# Substitutions in a minibinder against phosphoribosyl-ATP pyrophosphatase

The target is phosphoribosyl-ATP pyrophosphatase from Pyrodictium.

Target sequence: MTGSSCLGFLEELDRVIEQRAREMPEGSYTARLLRDPGLAARKLGEEAAEAMVEALIGTRERLVEEAADLLYHLMVLLRLRGASLCDVARALEARAGWRRG

Starting binder: SEEEEKKLRIIALNLAVNAVLVQIIAMYAERGNLPKANEYADALREANRLVDDPDLTLDEIISELEERLEFYKAALEELAAQ

Folding the sequences together gives this model.
């Protein structure tokens, strides 16, 4: 797995989450979270705390696993308000001034 | 509604318990006391499992989280005094 292709997967995942928000298929964990915003919000908080624990006393591998869970739940939470990872990236870009460089 | 208010309270309590526990874990990690840090990490995971326990009512979950919050806040204060 190359580094360039792995970041492209996040864009792909965001598109899948958007599709799940439109279709709300049975048996989909993403759809379950989208139907229950309180659950989605609670899971985000839990994954954040667990990622902090792994950062402080865990392994790189465990931290990556918890960070993946955290990122996924953040992406779902964004979708609850019609926002995307692209929206977040643009906000970060504006702060950094990358386009002037 | 009363049920919605309890669910919001559970979210707030769960976040508070996790935050206090992360602080305790960080302090023990800084001191190199990994056994204690891991003990509180287990407590954090248990609190998160508690919220999803299908056998507990909303009131029981709230009561458990409130008790844990007070206990861990006291532990944090004692630890922070040094």
């Amino acid at each position: 797995m190359t580094g360039s292709s792995c970041l492209g997967f996040l864009e792909e995942l965001d598109r899948v989450i958007e599709q799940r928000a439109r279709e709300m298929p049975e048996g989909s964990y993403t759809a379950r979270l989208l139907r229950d915003p309180g659950l989605a919000a609670r899971k985000l908080g839990e994954e954040a705390a667990e990622a902090m624990v792994e950062a402080l006393i865990g392994t790189r591998e465990r931290l990556v696993e918890e960070a993946a869970d955290l990122l996924y739940h953040l992406m779902v939470l964004l979708r609850l308000r019609g926002a995307s990872l692209c929206d977040v990236a643009r906000a970060l870009e504006a702060r950094a001034g990358w386009r002037r460089g | 509604s009363e049920e919605e208010e309890k669910k919001l309270r559970i979210i707030a309590l769960n976040l508070a318990v996790n935050a206090v526990l992360v602080q305790i874990i960080a302090m023990y990690a800084e001191r190199g006391n990994l056994p204690k840090a891991n003990e509180y990490a287990d407590a954090l995971r248990e609190a998160n499992r508690l919220v999803d326990d299908p056998d507990l009512t909303l009131d029981e979950i709230i009561s458990e989280l409130e008790e844990r919050l007070e206990f861990y806040k006291a532990a944090l204060e004692e630890l922070a005094a040094q």

Every structure and outcome here is a computed prediction, and none has been confirmed by experiment.

## Round 1: I11N

I11N is predicted to strengthen binding and is carried forward. On the binder's first helix, I11 simply rests against target G38. Asparagine hydrogen-bonds to that glycine's backbone and to target R42, and both it and binder N14 now lie against the arginine. An exposed backbone beside a charged side chain probably suits an amide better than a hydrocarbon.

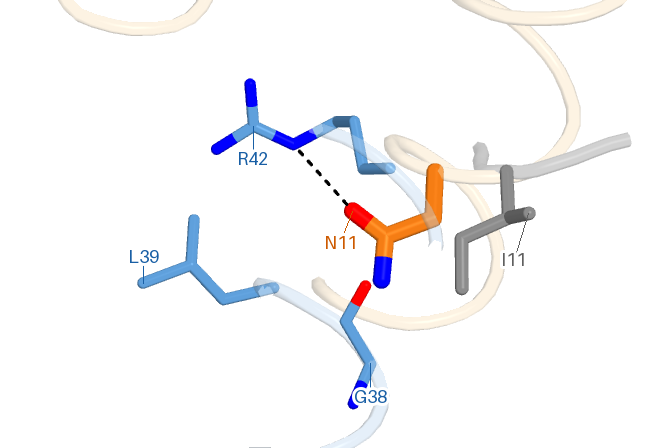
I11N beside target G38, L39 and R42, with the old side chain gray, the new one orange and target residues blue. These views use one predicted model apiece and draw its polar contacts as dashes; the text counts only contacts that most of the models share.

## Round 2: A37L/D52E

The A37L/D52E variant ranks lower than the best design so far and is dropped. Both positions are on the second helix, where A37 contacts target I57 and D52 forms salt bridges with target R42 and K43. Each side chain gets longer, but the variant cannot be placed reliably on the target, so the cause stays open.

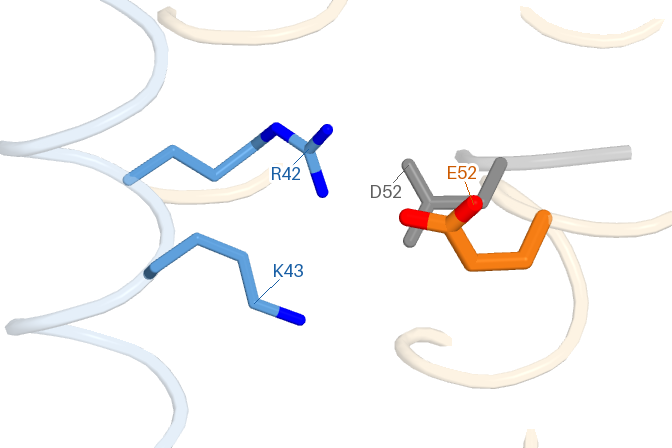
D52E with target R42 and K43.

## Round 3: N14S/R45Y

N14S/R45Y is a predicted gain, and both substitutions stay. Serine keeps the contact N14 has with target R42 but loses the one with E46. On the second helix, tyrosine trades the arginine's salt bridge with target E54 for a hydrogen bond and lays its ring against target E50. That added packing may help, though this round cannot separate the two changes.

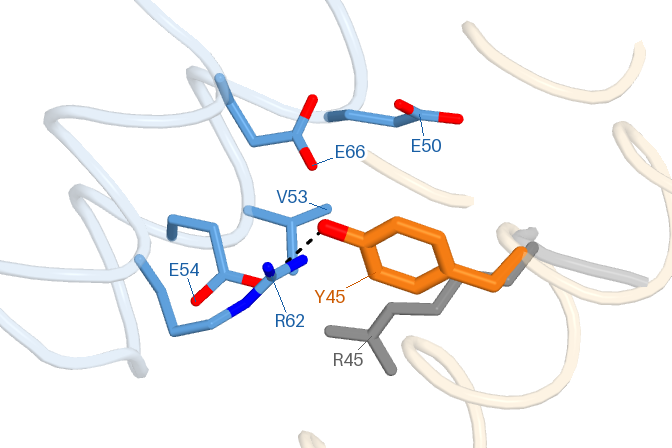
R45Y among target E50, V53, E54, R62 and E66.

## Round 4: L34I/A41G

L34I/A41G is expected to hurt and is not kept. Either side chain at binder position 34 only grazes target I57. A41 lightly touches target V53 and I57, whereas glycine reaches only V53. Binder L44 picks up contacts with target A49 and E50, so the contacts hardly explain the loss; glycine's tendency to destabilize a helix may contribute.

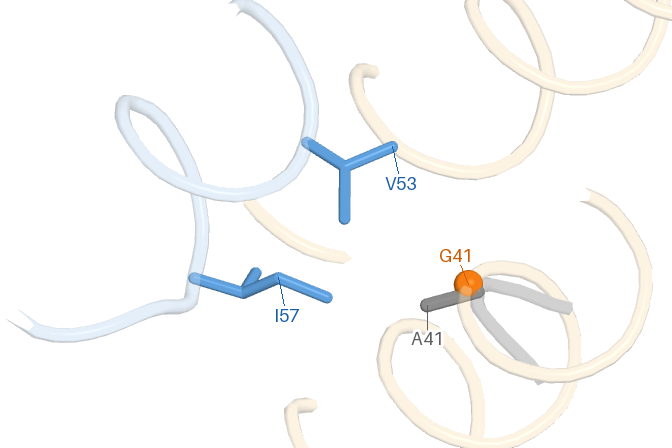
A41G opposite target V53 and I57.

## Round 5: Y45V/V51I/D52P

With Y45V/V51I/D52P, the design is expected to be a weaker binder and is set aside. Valine loses the tyrosine's hold on target E50 and E54, and proline loses the salt bridges to target R42 and K43. Isoleucine sits against R42 much as V51 does. Elsewhere, binder L34 and L44 gain contacts, but N11 loses its hydrogen bond to R42 and L15 leaves target G45. The missing polar interactions are a plausible cause.

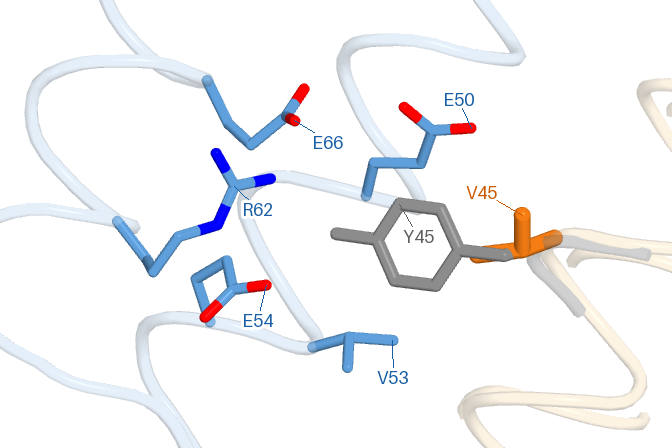
Y45V near target E50, V53, E54, R62 and E66.

## Round 6: A29E/Y45M/N48D

A29E/Y45M/N48D brings a large predicted loss and is discarded. No dependable binding arrangement emerges, so we can only reason from the old contacts. Binder A29, on the first helix, skims target I57, and methionine cannot reproduce the Y45 hydrogen bond to target E54. N48 lies against target E46 and hydrogen-bonds to E50, so aspartate there would face acids that probably repel it.

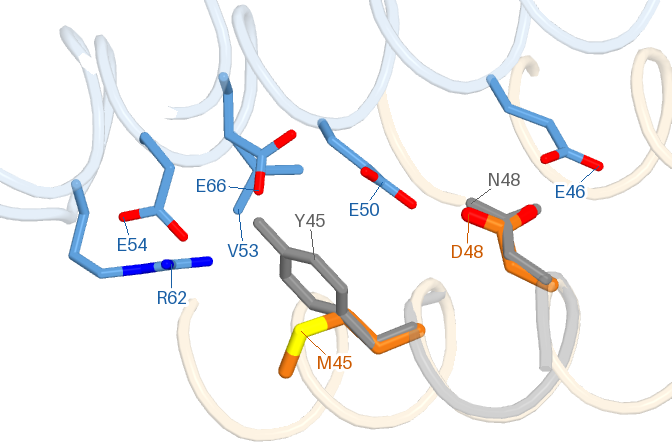
Y45M and N48D laid onto the earlier design's pose, with target E46, E50, V53, E54, R62 and E66.

## Round 7: S14N

S14N leaves the ranking about the same, so serine stays. The restored asparagine hydrogen-bonds to target E46 in place of serine's contact with R42. Either small polar residue seems acceptable, which suggests that R45Y supplied most of the predicted gain in round 3.

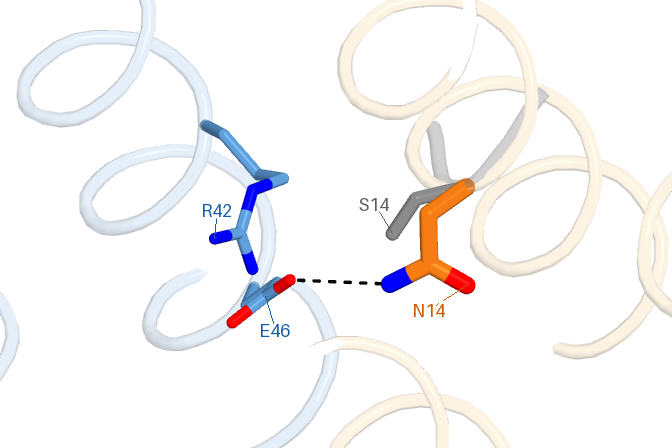
S14N beside target R42 and E46.

## Round 8: N18W/A26L/A29L

The N18W/A26L/A29L design ranks far lower and goes no further. Along the first helix, N18 sits against target A49, while A26 and A29 brush target L56 and I57, respectively. All three replacements are bulkier, and the complex becomes uncertain. Crowding by tryptophan is one possibility, but the leucines cannot be cleared.

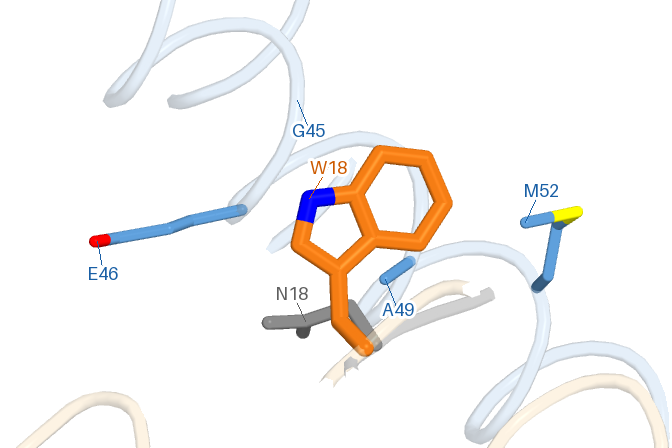
N18W with target G45, E46, A49 and M52.

## Round 9: V51A

V51A is expected to help and joins the best design so far. V51, on the second helix, presses against target R42; alanine makes only light contact with R42 and E46. Meanwhile binder L15 gains a contact with R42. The smaller side chain may leave the arginine room to settle against the first helix.

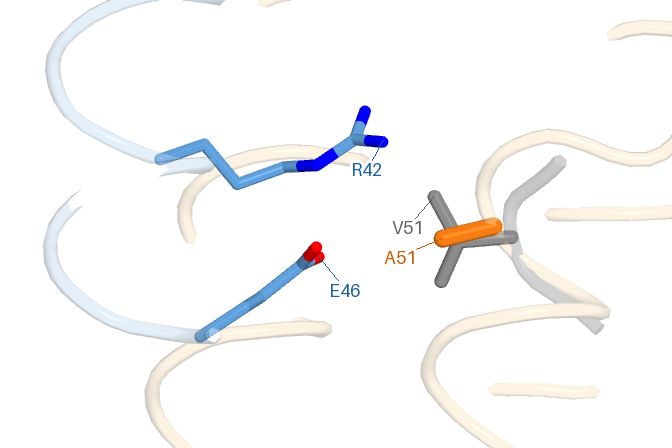
V51A next to target R42 and E46.

## Round 10: V22I

V22I makes essentially no predicted difference, and valine is retained. Both residues nestle against target A49 and M52 from the first helix, and binder L44 adds a contact with target V53 in the variant. This hydrophobic patch apparently accommodates the extra carbon without rewarding it.

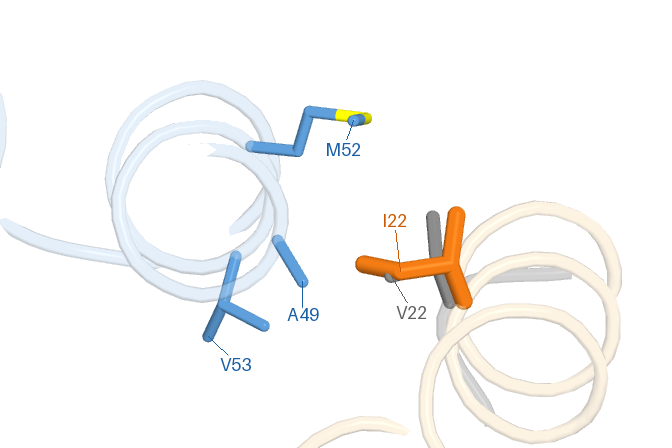
V22I facing target A49, M52 and V53.

## Round 11: I25Y/L44F

I25Y/L44F is predicted to weaken binding sharply and is rejected. Binder I25 contacts target I57 from the first helix, and L44 contacts target A49 from the second. With aromatic rings at both positions, the binder has no reliable placement. One or both rings may be too large for the space between the helices.

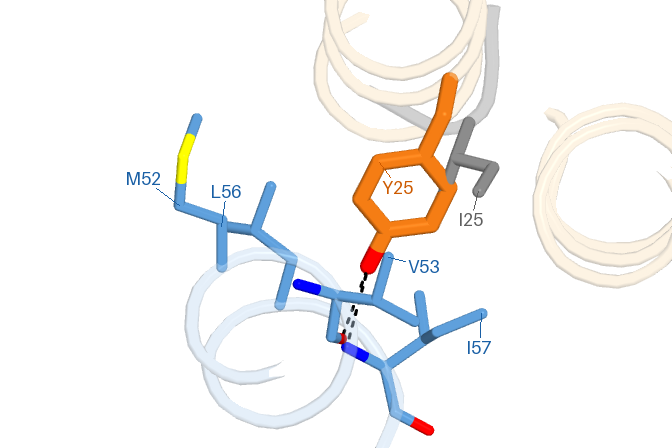
I25Y with target M52, V53, L56 and I57.

## Round 12: A37K/N48Q

A large predicted loss follows A37K/N48Q, and neither substitution is kept. The resulting complex is too uncertain to read. Lysine puts a long, charged side chain where alanine meets the hydrophobic target I57. Glutamine keeps the N48 amide, but its extra length could spoil the hydrogen bond to target E50. Either might be responsible.

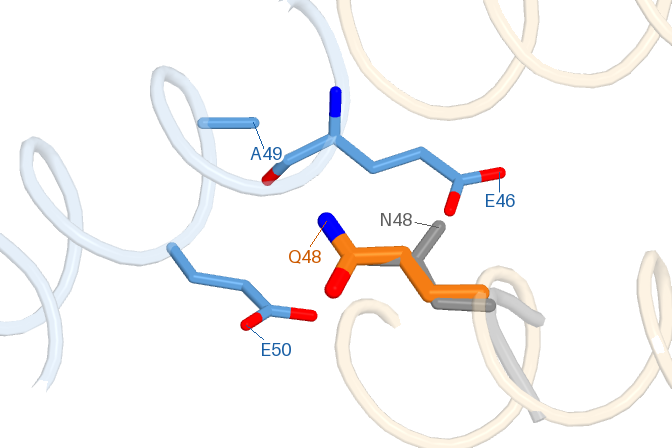
N48Q laid onto the earlier design's pose, with target E46, A49 and E50.

## Round 13: A37E/Y45R

A37E/Y45R is expected to be a much weaker binder, so the best design so far stands. Glutamate loses the alanine's contact with target I57, although binder L34 and N38 now reach that residue and I25 meets target V53. Arginine replaces the tyrosine's contacts with salt bridges to target E50, E54 and E66, but also approaches the positively charged R62. Binder N11 loses its hydrogen bond to the target G38 backbone. New salt bridges evidently do not guarantee a predicted gain, and the result fits the earlier preference for tyrosine, though A37E may share the blame.

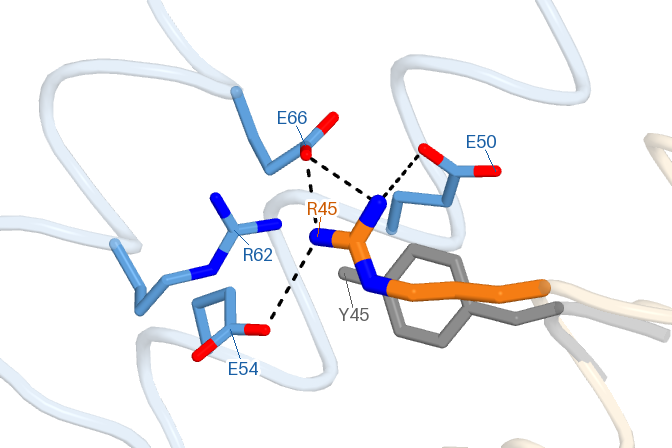
Y45R among target E50, E54, R62 and E66.

## Round 14: N11D

On its own, N11D ranks far lower and is abandoned. Aspartate might seem a natural partner for target R42, yet the binder no longer has a trustworthy position. Asparagine can donate a hydrogen bond to the target G38 backbone, whereas aspartate can only accept one. Isoleucine cannot donate either, so the size of this loss may also reflect the cost of placing a charge against that backbone.

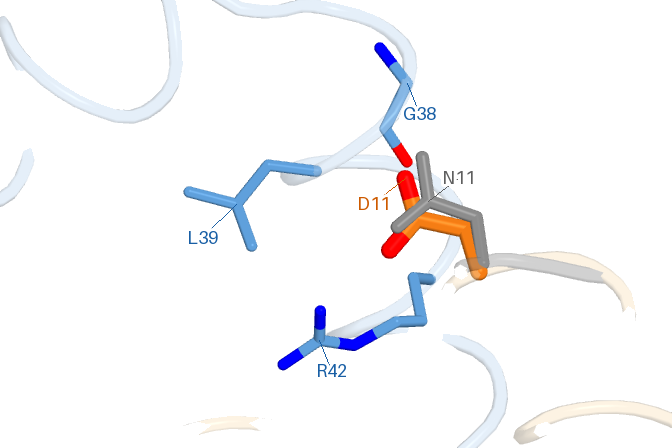
N11D laid onto the earlier design's pose, with target G38, L39 and R42.

## Round 15: S14Y/A37W

S14Y/A37W is expected to hurt badly and is left behind. By now binder S14 both touches target R42 and hydrogen-bonds to E46, while A37 still meets target I57. Large rings at these two small positions leave the binding arrangement unresolved, perhaps because they hold the surfaces apart.

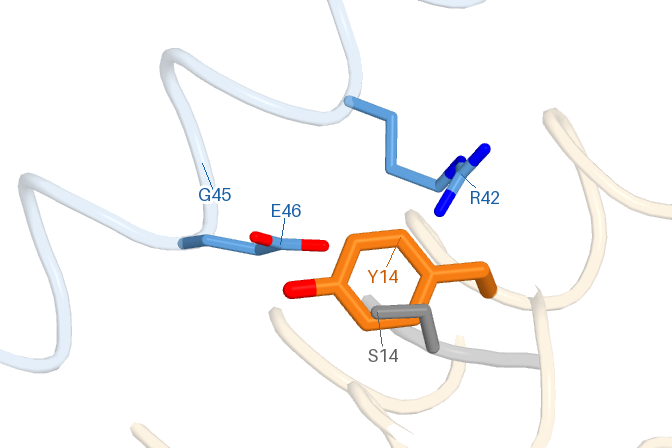
S14Y with target R42, G45 and E46.

## Round 16: S14K

S14K alone produces a large predicted loss, and serine again stays. Lysine could in principle pair with target E46, but it would also bring a long, positive side chain up to target R42. Without a credible complex to inspect, bulk and repulsion remain guesses, though both fit the tolerance for serine and asparagine.

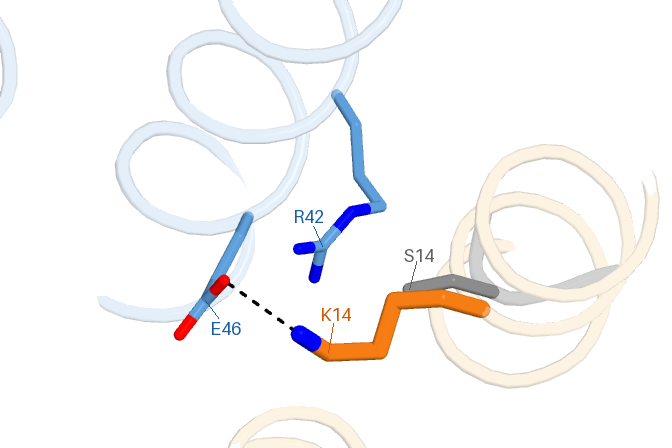
S14K beside target R42 and E46.

## Round 17: L8A/I25V

L8A/I25V ranks higher and becomes the best design so far. Position 8, early in the first helix, makes no lasting target contact with either residue. V25 keeps the isoleucine's contact with target I57 and adds V53. Binder A41 also settles against V53, and Y45 reaches target E66. The shorter valine may let the helices seat more closely, although a contribution from L8A cannot be excluded.

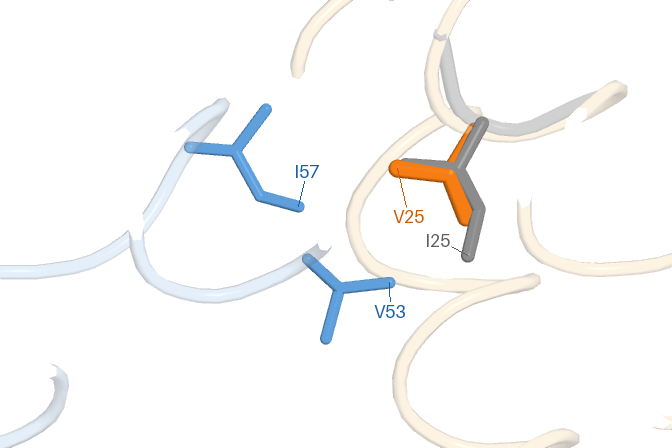
I25V against target V53 and I57.

## Round 18: K6L/A29K/N38K

K6L/A29K/N38K is predicted to strengthen binding, and all three are kept. Binder position 6 has no persistent target contact before or after, and position 38, on the second helix, still only grazes target I57. The visible change is at 29, where alanine skims I57 but lysine lies against both L56 and I57. Its hydrocarbon stem can cover these residues while its charge plausibly stays in water. That makes A29K the likeliest contributor, though it is not tested alone.

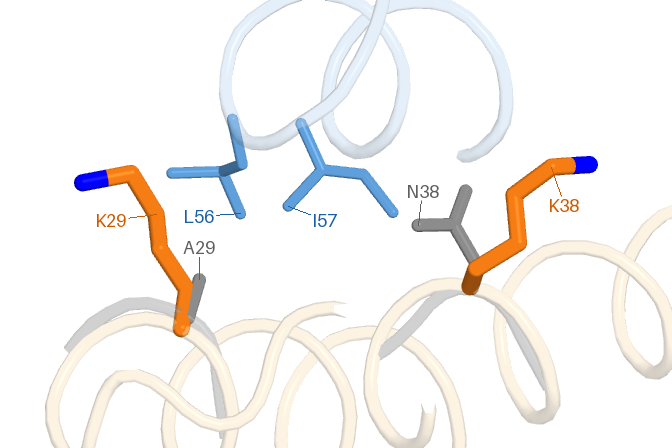
A29K and N38K near target L56 and I57.

## What this target wants from a binder

The best design overall carries K6L/L8A/I11N/N14S/I25V/A29K/N38K/R45Y/V51A. It ranks far higher than the starting binder, and its interface is predicted with confidence.

Final binder: SEEEELKARINALSLAVNAVLVQIVAMYKERGNLPKAKEYADALYEANRLADDPDLTLDEIISELEERLEFYKAALEELAAQ

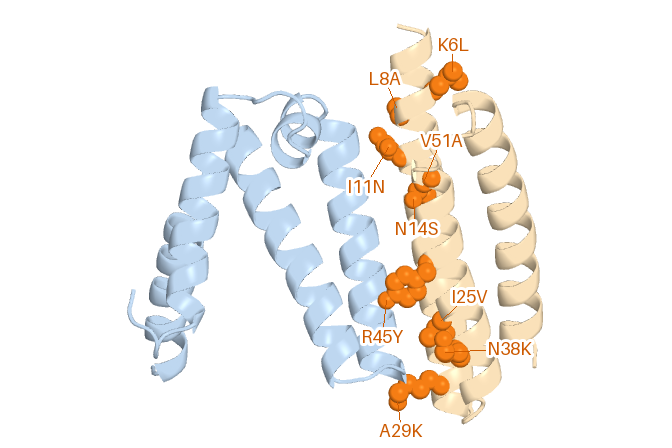
The final complex, with the target pale blue, the binder pale orange and side chains that differ from the start as orange spheres.

Around target G38, R42 and E46, the predictions favor small, neutral side chains. The clearest cases, each tested alone, are asparagine at binder position 11, serine or asparagine at 14, and alanine at 51. Binder L15 lies against target R42 and G45, and D52 supplies salt bridges to target R42 and K43, despite sitting near E46.

Across target A49, M52, V53, L56 and I57, the predictions favor modestly sized hydrophobic residues: valine or isoleucine at binder position 22, valine at 25, alanine at 37 and 41, and leucine at 44. Binder N18 borders this patch, and K29 covers its far end.

At the target's acidic residues, the favored partners are neutral hydrogen bonders. Binder N48 bonds to target E50, while Y45 lies against target E50 and E66 and bonds to E54, R62 and E66.

The predictions argue most directly against aspartate at binder position 11 and lysine at 14. They also disfavor aromatic rings at 14, 18, 25, 37 and 44, anything larger than alanine at 37, and replacing Y45, N48 or D52, though those warnings come from combined substitutions and are less certain for any one position.